A tryptophan on a helix near the target's N-terminus marks this site, beside a stretch of β-sheet that carries several acidic side chains. The target is a transferrin-binding protein-like solute binding protein from Paracoccus, possibly a single domain of it, and the binder is a nanobody. All structures and outcomes here come from computation, with no experiment behind them.

Target sequence: MGLLEDWENAPYTTVSQMPQTGTATYRGVAMYGEGEVLSSAEMQANFANDSISGRLHNFQAQNGTPISGEVAIRNGVITGAEYSATLAGQLSAAGERASVSGTAYGDFSGRQAEIVDGSISAQVETSYGTEYVSGEMILKR

Starting nanobody: QVQLVESGGGLVQPGRSLRLSCAASGYISYLALMAWYRQAPGKQRELVASIRGNGKTKYADSVKGRFTISRDNGKNTVYLQMNSLKPEDTAVYYCNVRGPDYWGQGTQVTVSS

Structure prediction before any mutation:
Amino acid sequence: MGLLEDWENAPYTTVSQMPQTGTATYRGVAMYGEGEVLSSAEMQANFANDSISGRLHNFQAQNGTPISGEVAIRNGVITGAEYSATLAGQLSAAGERASVSGTAYGDFSGRQAEIVDGSISAQVETSYGTEYVSGEMILKR
Amino acid sequence: QVQLVESGGGLVQPGRSLRLSCAASGYISYLALMAWYRQAPGKQRELVASIRGNGKTKYADSVKGRFTISRDNGKNTVYLQMNSLKPEDTAVYYCNVRGPDYWGQGTQVTVSS
Repeated sequence: MGLLEDWENAPYTTVSQMPQTGTATYRGVAMYGEGEVLSSAEMQANFANDSISGRLHNFQAQNGTPISGEVAIRNGVITGAEYSATLAGQLSAAGERASVSGTAYGDFSGRQAEIVDGSISAQVETSYGTEYVSGEMILKR
Repeated sequence: QVQLVESGGGLVQPGRSLRLSCAASGYISYLALMAWYRQAPGKQRELVASIRGNGKTKYADSVKGRFTISRDNGKNTVYLQMNSLKPEDTAVYYCNVRGPDYWGQGTQVTVSS
């Protein structure tokens, strides 16, 4: 079963279904723009203190331009069966350095919160100015 | 960038229905969350309903059973069917895509006898 199919078929996790203790690591993929850039995504949830964090890494442009660096998913808070977090990081492509900041927001899905998704809103600052980038991610444990 | 245009608001009597529409110009990801928010004078903007491209929905408790959100991915349009309207539903209703990224200008709904 592919990750997208699993996400499509899993109902939202209810608040009562959310784990109350323990931790989980979720891994998946993110897509930016209309698919011009992809990355790996990883998040760690701590259900005992309702925190979540992670990283976006292994960025790949579909046009072949090498991208290096990571973007951290920081200060995430789980509220009910949803979460919000901030983004911060540095990327480099084609000799140009970019500072990334932004937010992520998403939901847990599955009867045991097996899937987490995210909507990404990012501001990318380079020497040429500021660009706004959106993305979507799906992760599974 | 995407522009969102709301329509369908108006003045109606309590117990009546309205259907709001939000048309998007430009690309909207299948994974994107689309939502309706509302804001009454002097109050904070609140979520009314949301829908994913796969049809998963959420509703505010105050509108469950009365409001239905739906999405036509082929037309880049989201709808809010509002039945059994009450005076407390009076607000400007805003369409939103992907959290805080894209917002419409709003459409006024007034429920008054």

Residues are numbered sequentially along each chain, not by an antibody scheme. The tryptophan is the target's Trp7, and the nanobody initially meets it with Leu31 of CDR1 and with Arg52, Asn54 and Lys56 of CDR2. Every change is made in the nanobody. Each variant is built on, and compared with, the best design so far, called the incumbent.

## Positions 54 and 101

With tyrosine in place of Asn54 and serine in place of Asp101, predicted binding is reduced. Asn54 lies against the target's Trp7 and Glu8 and hydrogen-bonds to the Glu8 backbone, while Asp101 in CDR3 has no lasting contact. The variant cannot be placed reliably. A bulky ring may fit poorly against the helix, but the two changes cannot be separated.

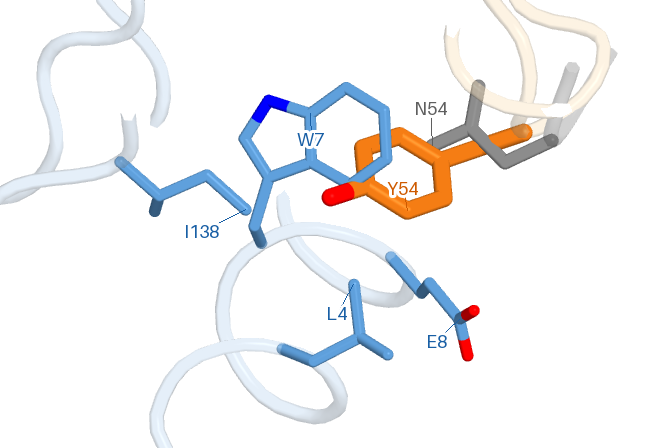
Tyrosine in place of Asn54, laid onto the earlier pose near the target's Trp7 and Glu8, with the old side chain gray, the new one orange and target residues blue. Each close-up shows one of several predicted models, with close polar atoms joined by dashes; the text goes by what most predictions agree on, which may be fewer bonds.

## Position 31

Tryptophan in place of Leu31 makes the nanobody less likely to bind, by the model. Leucine sits among the target's Trp7, Glu136 and Ile138. The indole keeps the latter two and reaches the target's Met31 and Met137, but loses Trp7, as does the binder's Asn54. A new salt bridge from the binder's Arg98 to Asp117 does not compensate, suggesting that the ring is too large here.

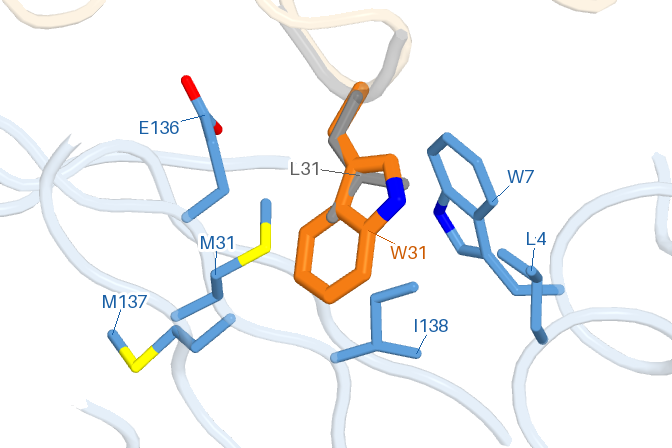
Tryptophan in place of Leu31, with the target's Trp7, Met31, Glu136 and Ile138.

## Position 27

Predicted affinity falls sharply with arginine in place of Tyr27. The tyrosine, in CDR1, rests against Glu34 in a target loop, and without it the model finds no convincing arrangement. Although a positive charge looks like a match for glutamate, the flat ring probably offers packing that a flexible arginine cannot.

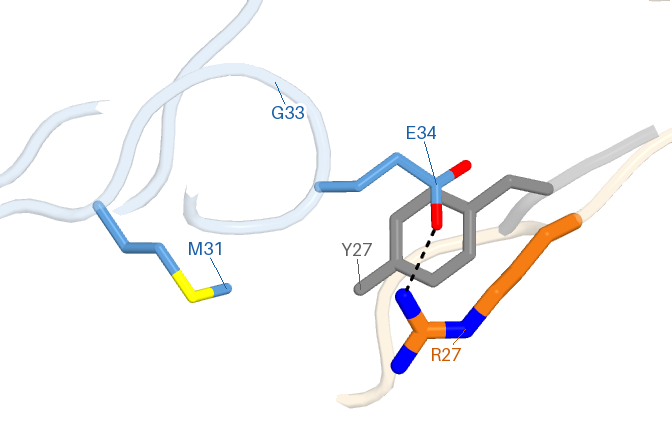
Arginine in place of Tyr27, near the target's Gly33 and Glu34.

## Positions 31 and 98

Given isoleucine in place of Leu31 and tyrosine in place of Arg98, computed binding goes down. The nanobody adopts a different pose, in which position 31 loses its hold on the target's Trp7, Glu136 and Ile138. Arg98 in CDR3 only grazes the target's Ser119 and Glu136, and the tyrosine likewise just brushes the sheet around Tyr105 and Ser121. Either change could be behind the shift.

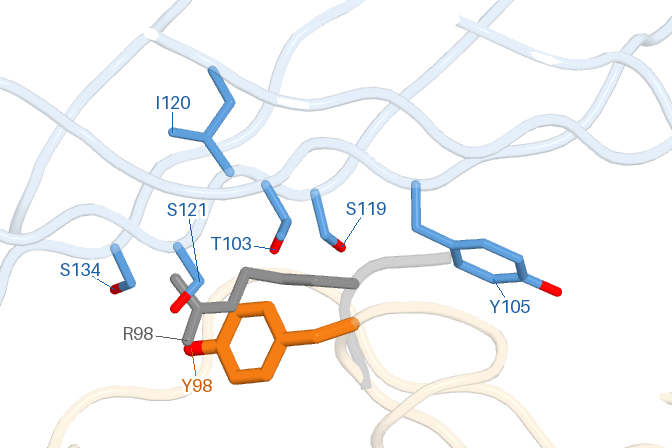
Tyrosine in place of Arg98, with the old binder laid onto the new pose beside the target's Tyr105, Ser119 and Ser121.

## Positions 56 and 98

Tyrosine in place of Lys56, together with asparagine in place of Arg98, leaves predicted binding greatly reduced. Lys56 hydrogen-bonds to the target's Ser109 and to the backbone of Trp7 and Ala10, and lies along Tyr12. Tyrosine is unlikely to reproduce this network, which may explain why no dependable pose emerges, though the loss of Arg98 could also contribute.

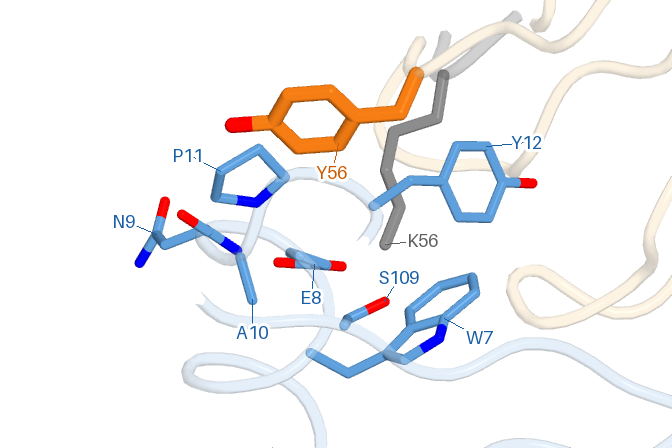
Tyrosine in place of Lys56, among the target's Trp7, Ala10, Tyr12 and Ser109.

## Position 98

With tryptophan in place of Arg98 as the only change, the nanobody is far less likely to bind, by the model. Its position on the target becomes uncertain. The arginine's light contacts with the target's Ser119 and Glu136 do not explain so large an effect; its charge near an acidic surface, or its influence on the shape of CDR3, may matter.

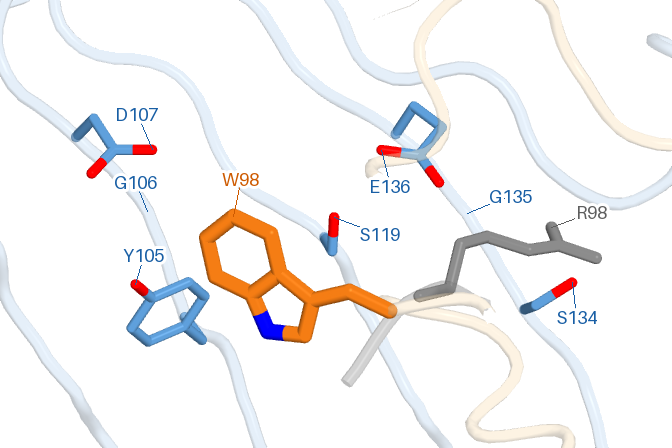
Tryptophan in place of Arg98, laid onto the earlier pose near the target's Tyr105, Ser119 and Glu136.

## Position 30

Phenylalanine in place of Tyr30 lowers predicted affinity. The tyrosine both leans on the target's Glu8 and hydrogen-bonds to it, whereas phenylalanine loses Glu8 and touches Leu4 instead. Since only a hydroxyl is removed, that group appears to secure this part of CDR1 to the helix.

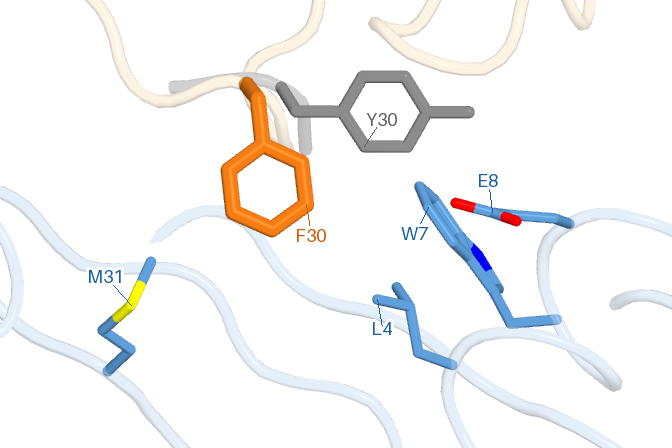
Phenylalanine in place of Tyr30, with the target's Leu4, Trp7 and Glu8.

## Positions 31 and 101

Computed binding goes down with tyrosine in place of Leu31 and lysine in place of Asp101. Tyrosine keeps all of leucine's partners and adds the target's Leu4 and Met31, while the lysine finds the target's Tyr132. The added contacts do not account for the decline. Crowding at position 31 would agree with the tryptophan result, but the charge reversal may share the blame.

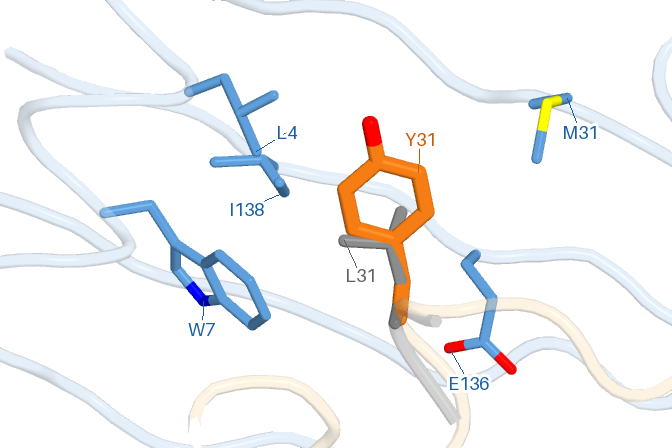
Tyrosine in place of Leu31, with the target's Leu4, Trp7, Met31, Glu136 and Ile138.

## Position 55

With lysine in place of Gly55, predicted binding is improved. Glycine has no regular partner, but the lysine lies against the target's Glu8, hydrogen-bonds to it through its own backbone, and also bonds to Asn9. The binder's Lys56 now presses on Trp7, while Asn54 leaves it and Arg52 gives up its salt bridge to Asp107. A long, positive side chain seems to suit the polar end of this helix, and the variant becomes the incumbent.

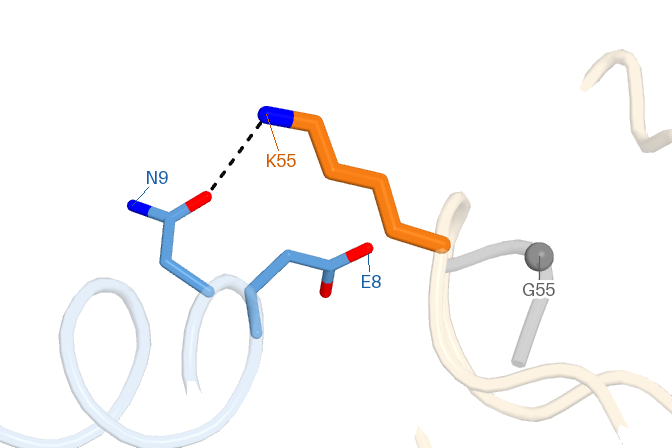
Lysine in place of Gly55, beside the target's Glu8 and Asn9.

## Positions 52 and 58

Leucine in place of Arg52 and isoleucine in place of Lys58 send predicted affinity steeply down. In the incumbent, Arg52 touches the target's Trp7, hydrogen-bonds to Ser119 and forms salt bridges with Asp117 and Glu136. Lys58 rests on Tyr12 and pairs with Glu82 and Asp107. Hydrocarbon side chains cannot satisfy these carboxylates, a likely reason that the variant has no credible pose.

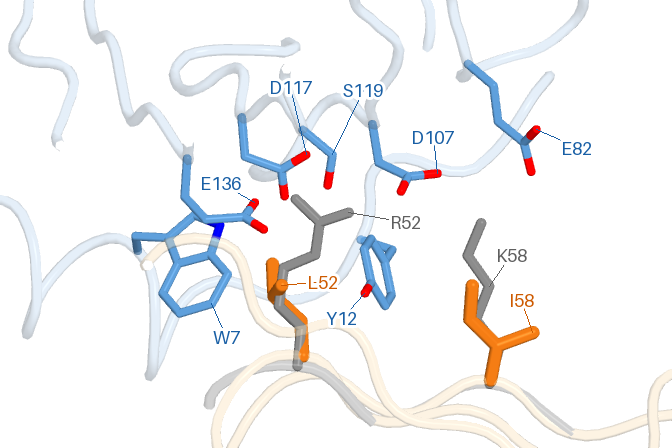
Leucine in place of Arg52 and isoleucine in place of Lys58, laid onto the earlier pose near the target's Glu82, Asp107, Asp117 and Glu136.

## Positions 31 and 57

Given isoleucine in place of Leu31 and isoleucine in place of Thr57, computed binding goes up. Ile31 keeps the target's Trp7, Glu136 and Ile138, and position 57 in CDR2 only skims Tyr12, before and after. The contacts thus reveal neither the cause nor which change helps, and both are carried forward. Ile31 can evidently fit, which casts suspicion on Tyr98 for the earlier shift in pose, although the background has since changed.

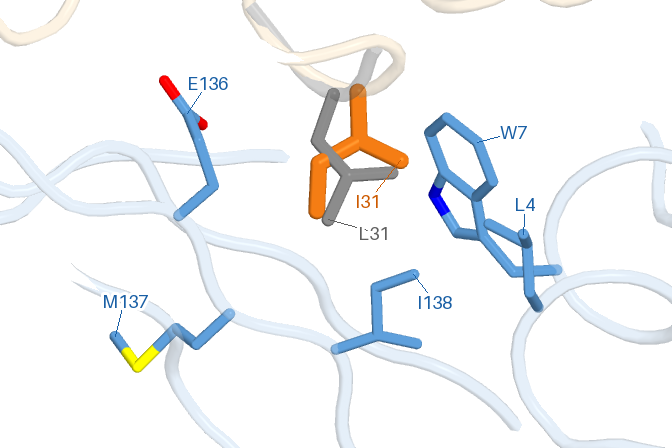
Isoleucine in place of Leu31, among the target's Trp7, Glu136 and Ile138.

## Position 52

Glycine in place of Arg52 makes the design much less likely to bind, by the model. It removes the packing against the target's Trp7 and Asp117, the hydrogen bond to Ser119 and the salt bridge to Glu136, and no clear pose remains. Lys58 is still present this time, so losing the arginine is damaging by itself.

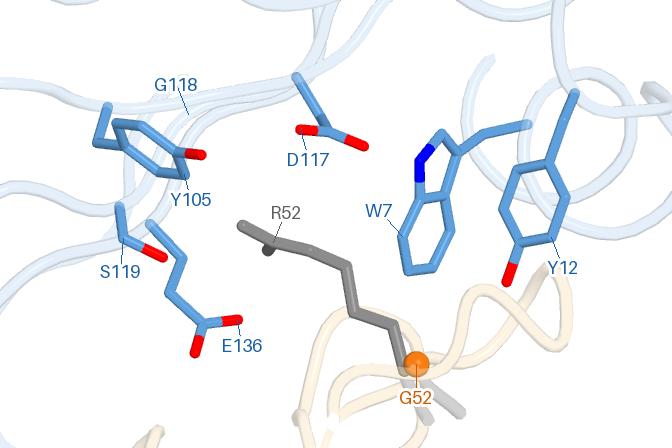
Glycine in place of Arg52, with the target's Trp7, Asp117, Ser119 and Glu136.

## Position 31 again

Predicted binding is strongly reduced by arginine in place of Ile31. Arginine keeps the same target neighbors and adds Leu4, yet forms no salt bridge with Glu136. Elsewhere, the binder's Tyr27 loses Gly33, and its Gly99 loses a backbone hydrogen bond to Tyr105. A long, charged group is probably costly in this largely hydrophobic spot.

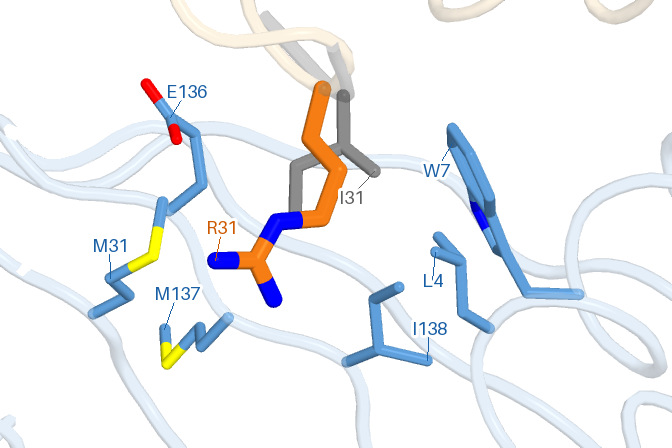
Arginine in place of Ile31, with the target's Leu4, Trp7, Glu136 and Ile138.

## Position 102

With valine in place of Tyr102, predicted affinity rises. Neither residue has a persistent contact with the target, so the effect is presumably indirect, through the shape of CDR3. The binder's Asp101 gains a hydrogen bond to the target's Ser121, while Gly99 loses its backbone bond to Tyr105. Val102 joins the incumbent.

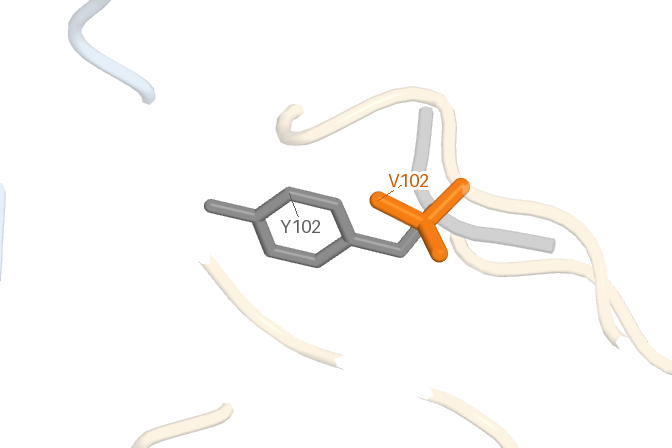
Valine in place of Tyr102, with no target residue close enough to be drawn.

## Positions 52 and 98

Aspartate in place of Arg52 and proline in place of Arg98 bring computed binding far down. The model cannot settle on a complex. Aspartate would face the target's Asp117 and Glu136 with a like charge, while proline removes an arginine that now lies against Tyr105 and Ser119 and could distort CDR3. Either might suffice, since each arginine has already proved sensitive when replaced alone.

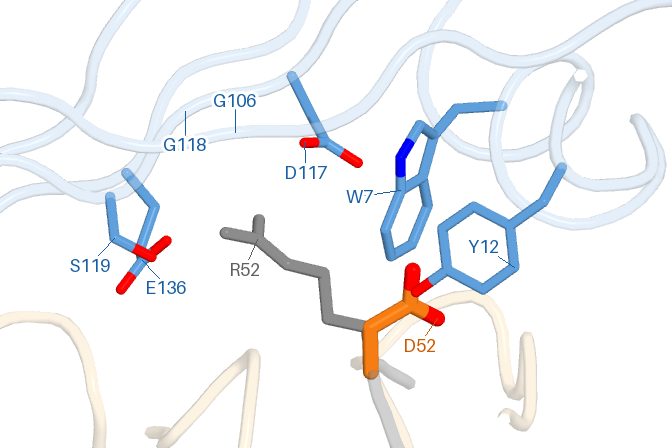
Aspartate in place of Arg52, laid onto the earlier pose near the target's Asp117, Ser119 and Glu136.

## Position 54

Glutamate in place of Asn54 leaves predicted binding essentially unchanged. Both residues hydrogen-bond to the target's Glu8 through their own backbone, which plausibly explains why even an acidic side chain is tolerated. The incumbent keeps Asn54.

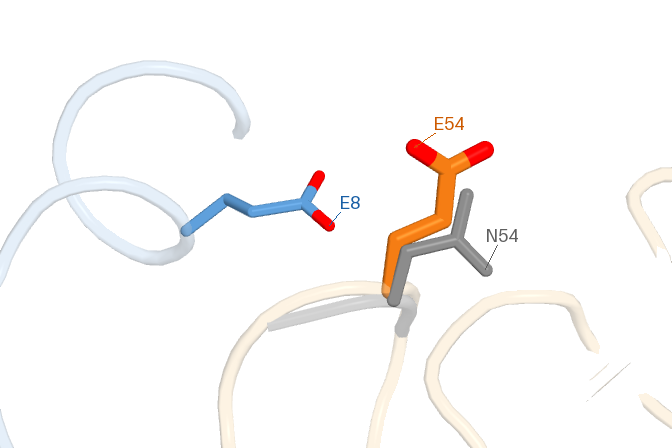
Glutamate in place of Asn54, beside the target's Glu8.

## Positions 27 and 100

With serine in place of Tyr27 and glutamine in place of Pro100, predicted affinity falls a long way. Tyr27 covers the target's Gly33 and Glu34, and Pro100 in CDR3 sits against Ser134. The pose changes, and neither replacement stays in contact. This fits the earlier sensitivity of Tyr27, though losing the rigid proline may matter too.

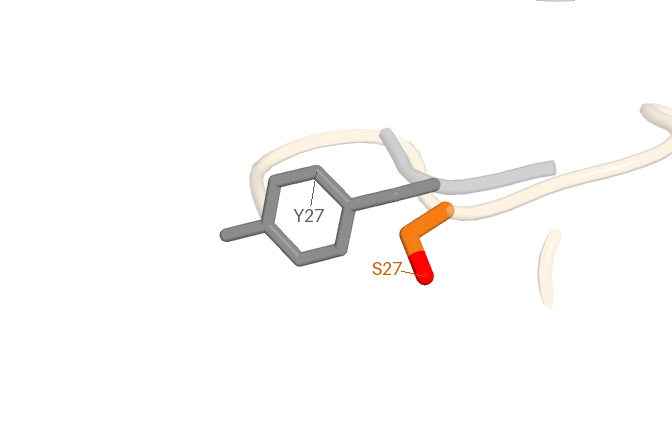
Serine in place of Tyr27, with the old binder laid onto the new pose and no target residue close enough to be drawn.

## Position 29

Computed binding holds about level with arginine in place of Ser29. The serine, in CDR1, only just reaches the target's Met31 and Glu136. Arginine spreads across these, Ser134 and Gly135, hydrogen-bonds to Ser134 and the Gly33 backbone, and forms a salt bridge with Glu136. However, the binder's Arg52 loses its own bridge to Glu136, so the gain may amount to an exchange. Ser29 stays.

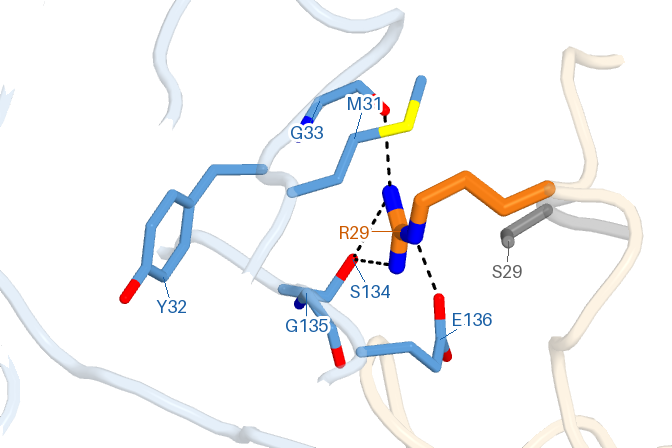
Arginine in place of Ser29, with the target's Met31, Gly33, Ser134 and Glu136.

## What the target favors

The best design overall carries Ile31, Lys55, Ile57 and Val102. By the model, it is far more likely to bind than the starting nanobody, and its interface is predicted with confidence.

Final nanobody: QVQLVESGGGLVQPGRSLRLSCAASGYISYIALMAWYRQAPGKQRELVASIRGNKKIKYADSVKGRFTISRDNGKNTVYLQMNSLKPEDTAVYYCNVRGPDVWGQGTQVTVSS

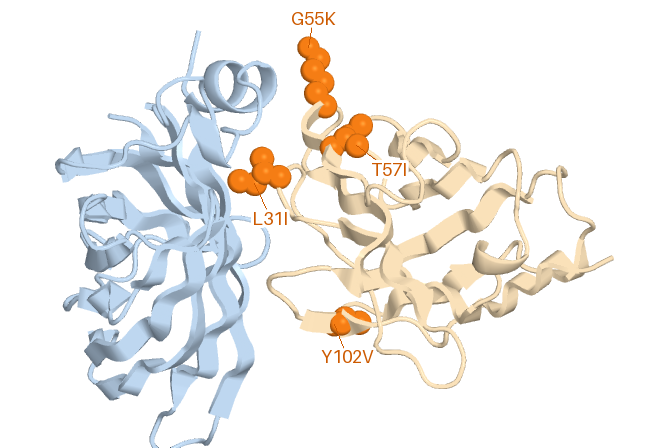
The whole final complex, with the target pale blue, the binder pale orange and the side chains that differ from the start as orange spheres.

The predictions favor a positively charged CDR2. Arg52 lies against the target's Trp7 and pairs with Asp117 and Glu136, and Lys55 engages Glu8 and Asn9. Lys56 bonds to Ser109 and the backbone around Trp7, while Lys58 pairs with Glu82 and Asp107, though these two lysines are only replaced alongside other changes. Position 54 accepts asparagine or glutamate.

In CDR1, the model prefers tyrosine at 27 against the target's Gly33 and Glu34, tyrosine at 30 with its hydroxyl on Glu8, and a compact aliphatic residue at 31 between Trp7 and Ile138. In CDR3, it favors keeping Arg98 by the target's Tyr105 and Ser119, with valine over tyrosine at 102.

The predictions argue against large rings or arginine at 31, against replacing Tyr27, Arg52 or Arg98, and against adding contacts for their own sake, especially where a new side chain competes for a carboxylate that already has a partner.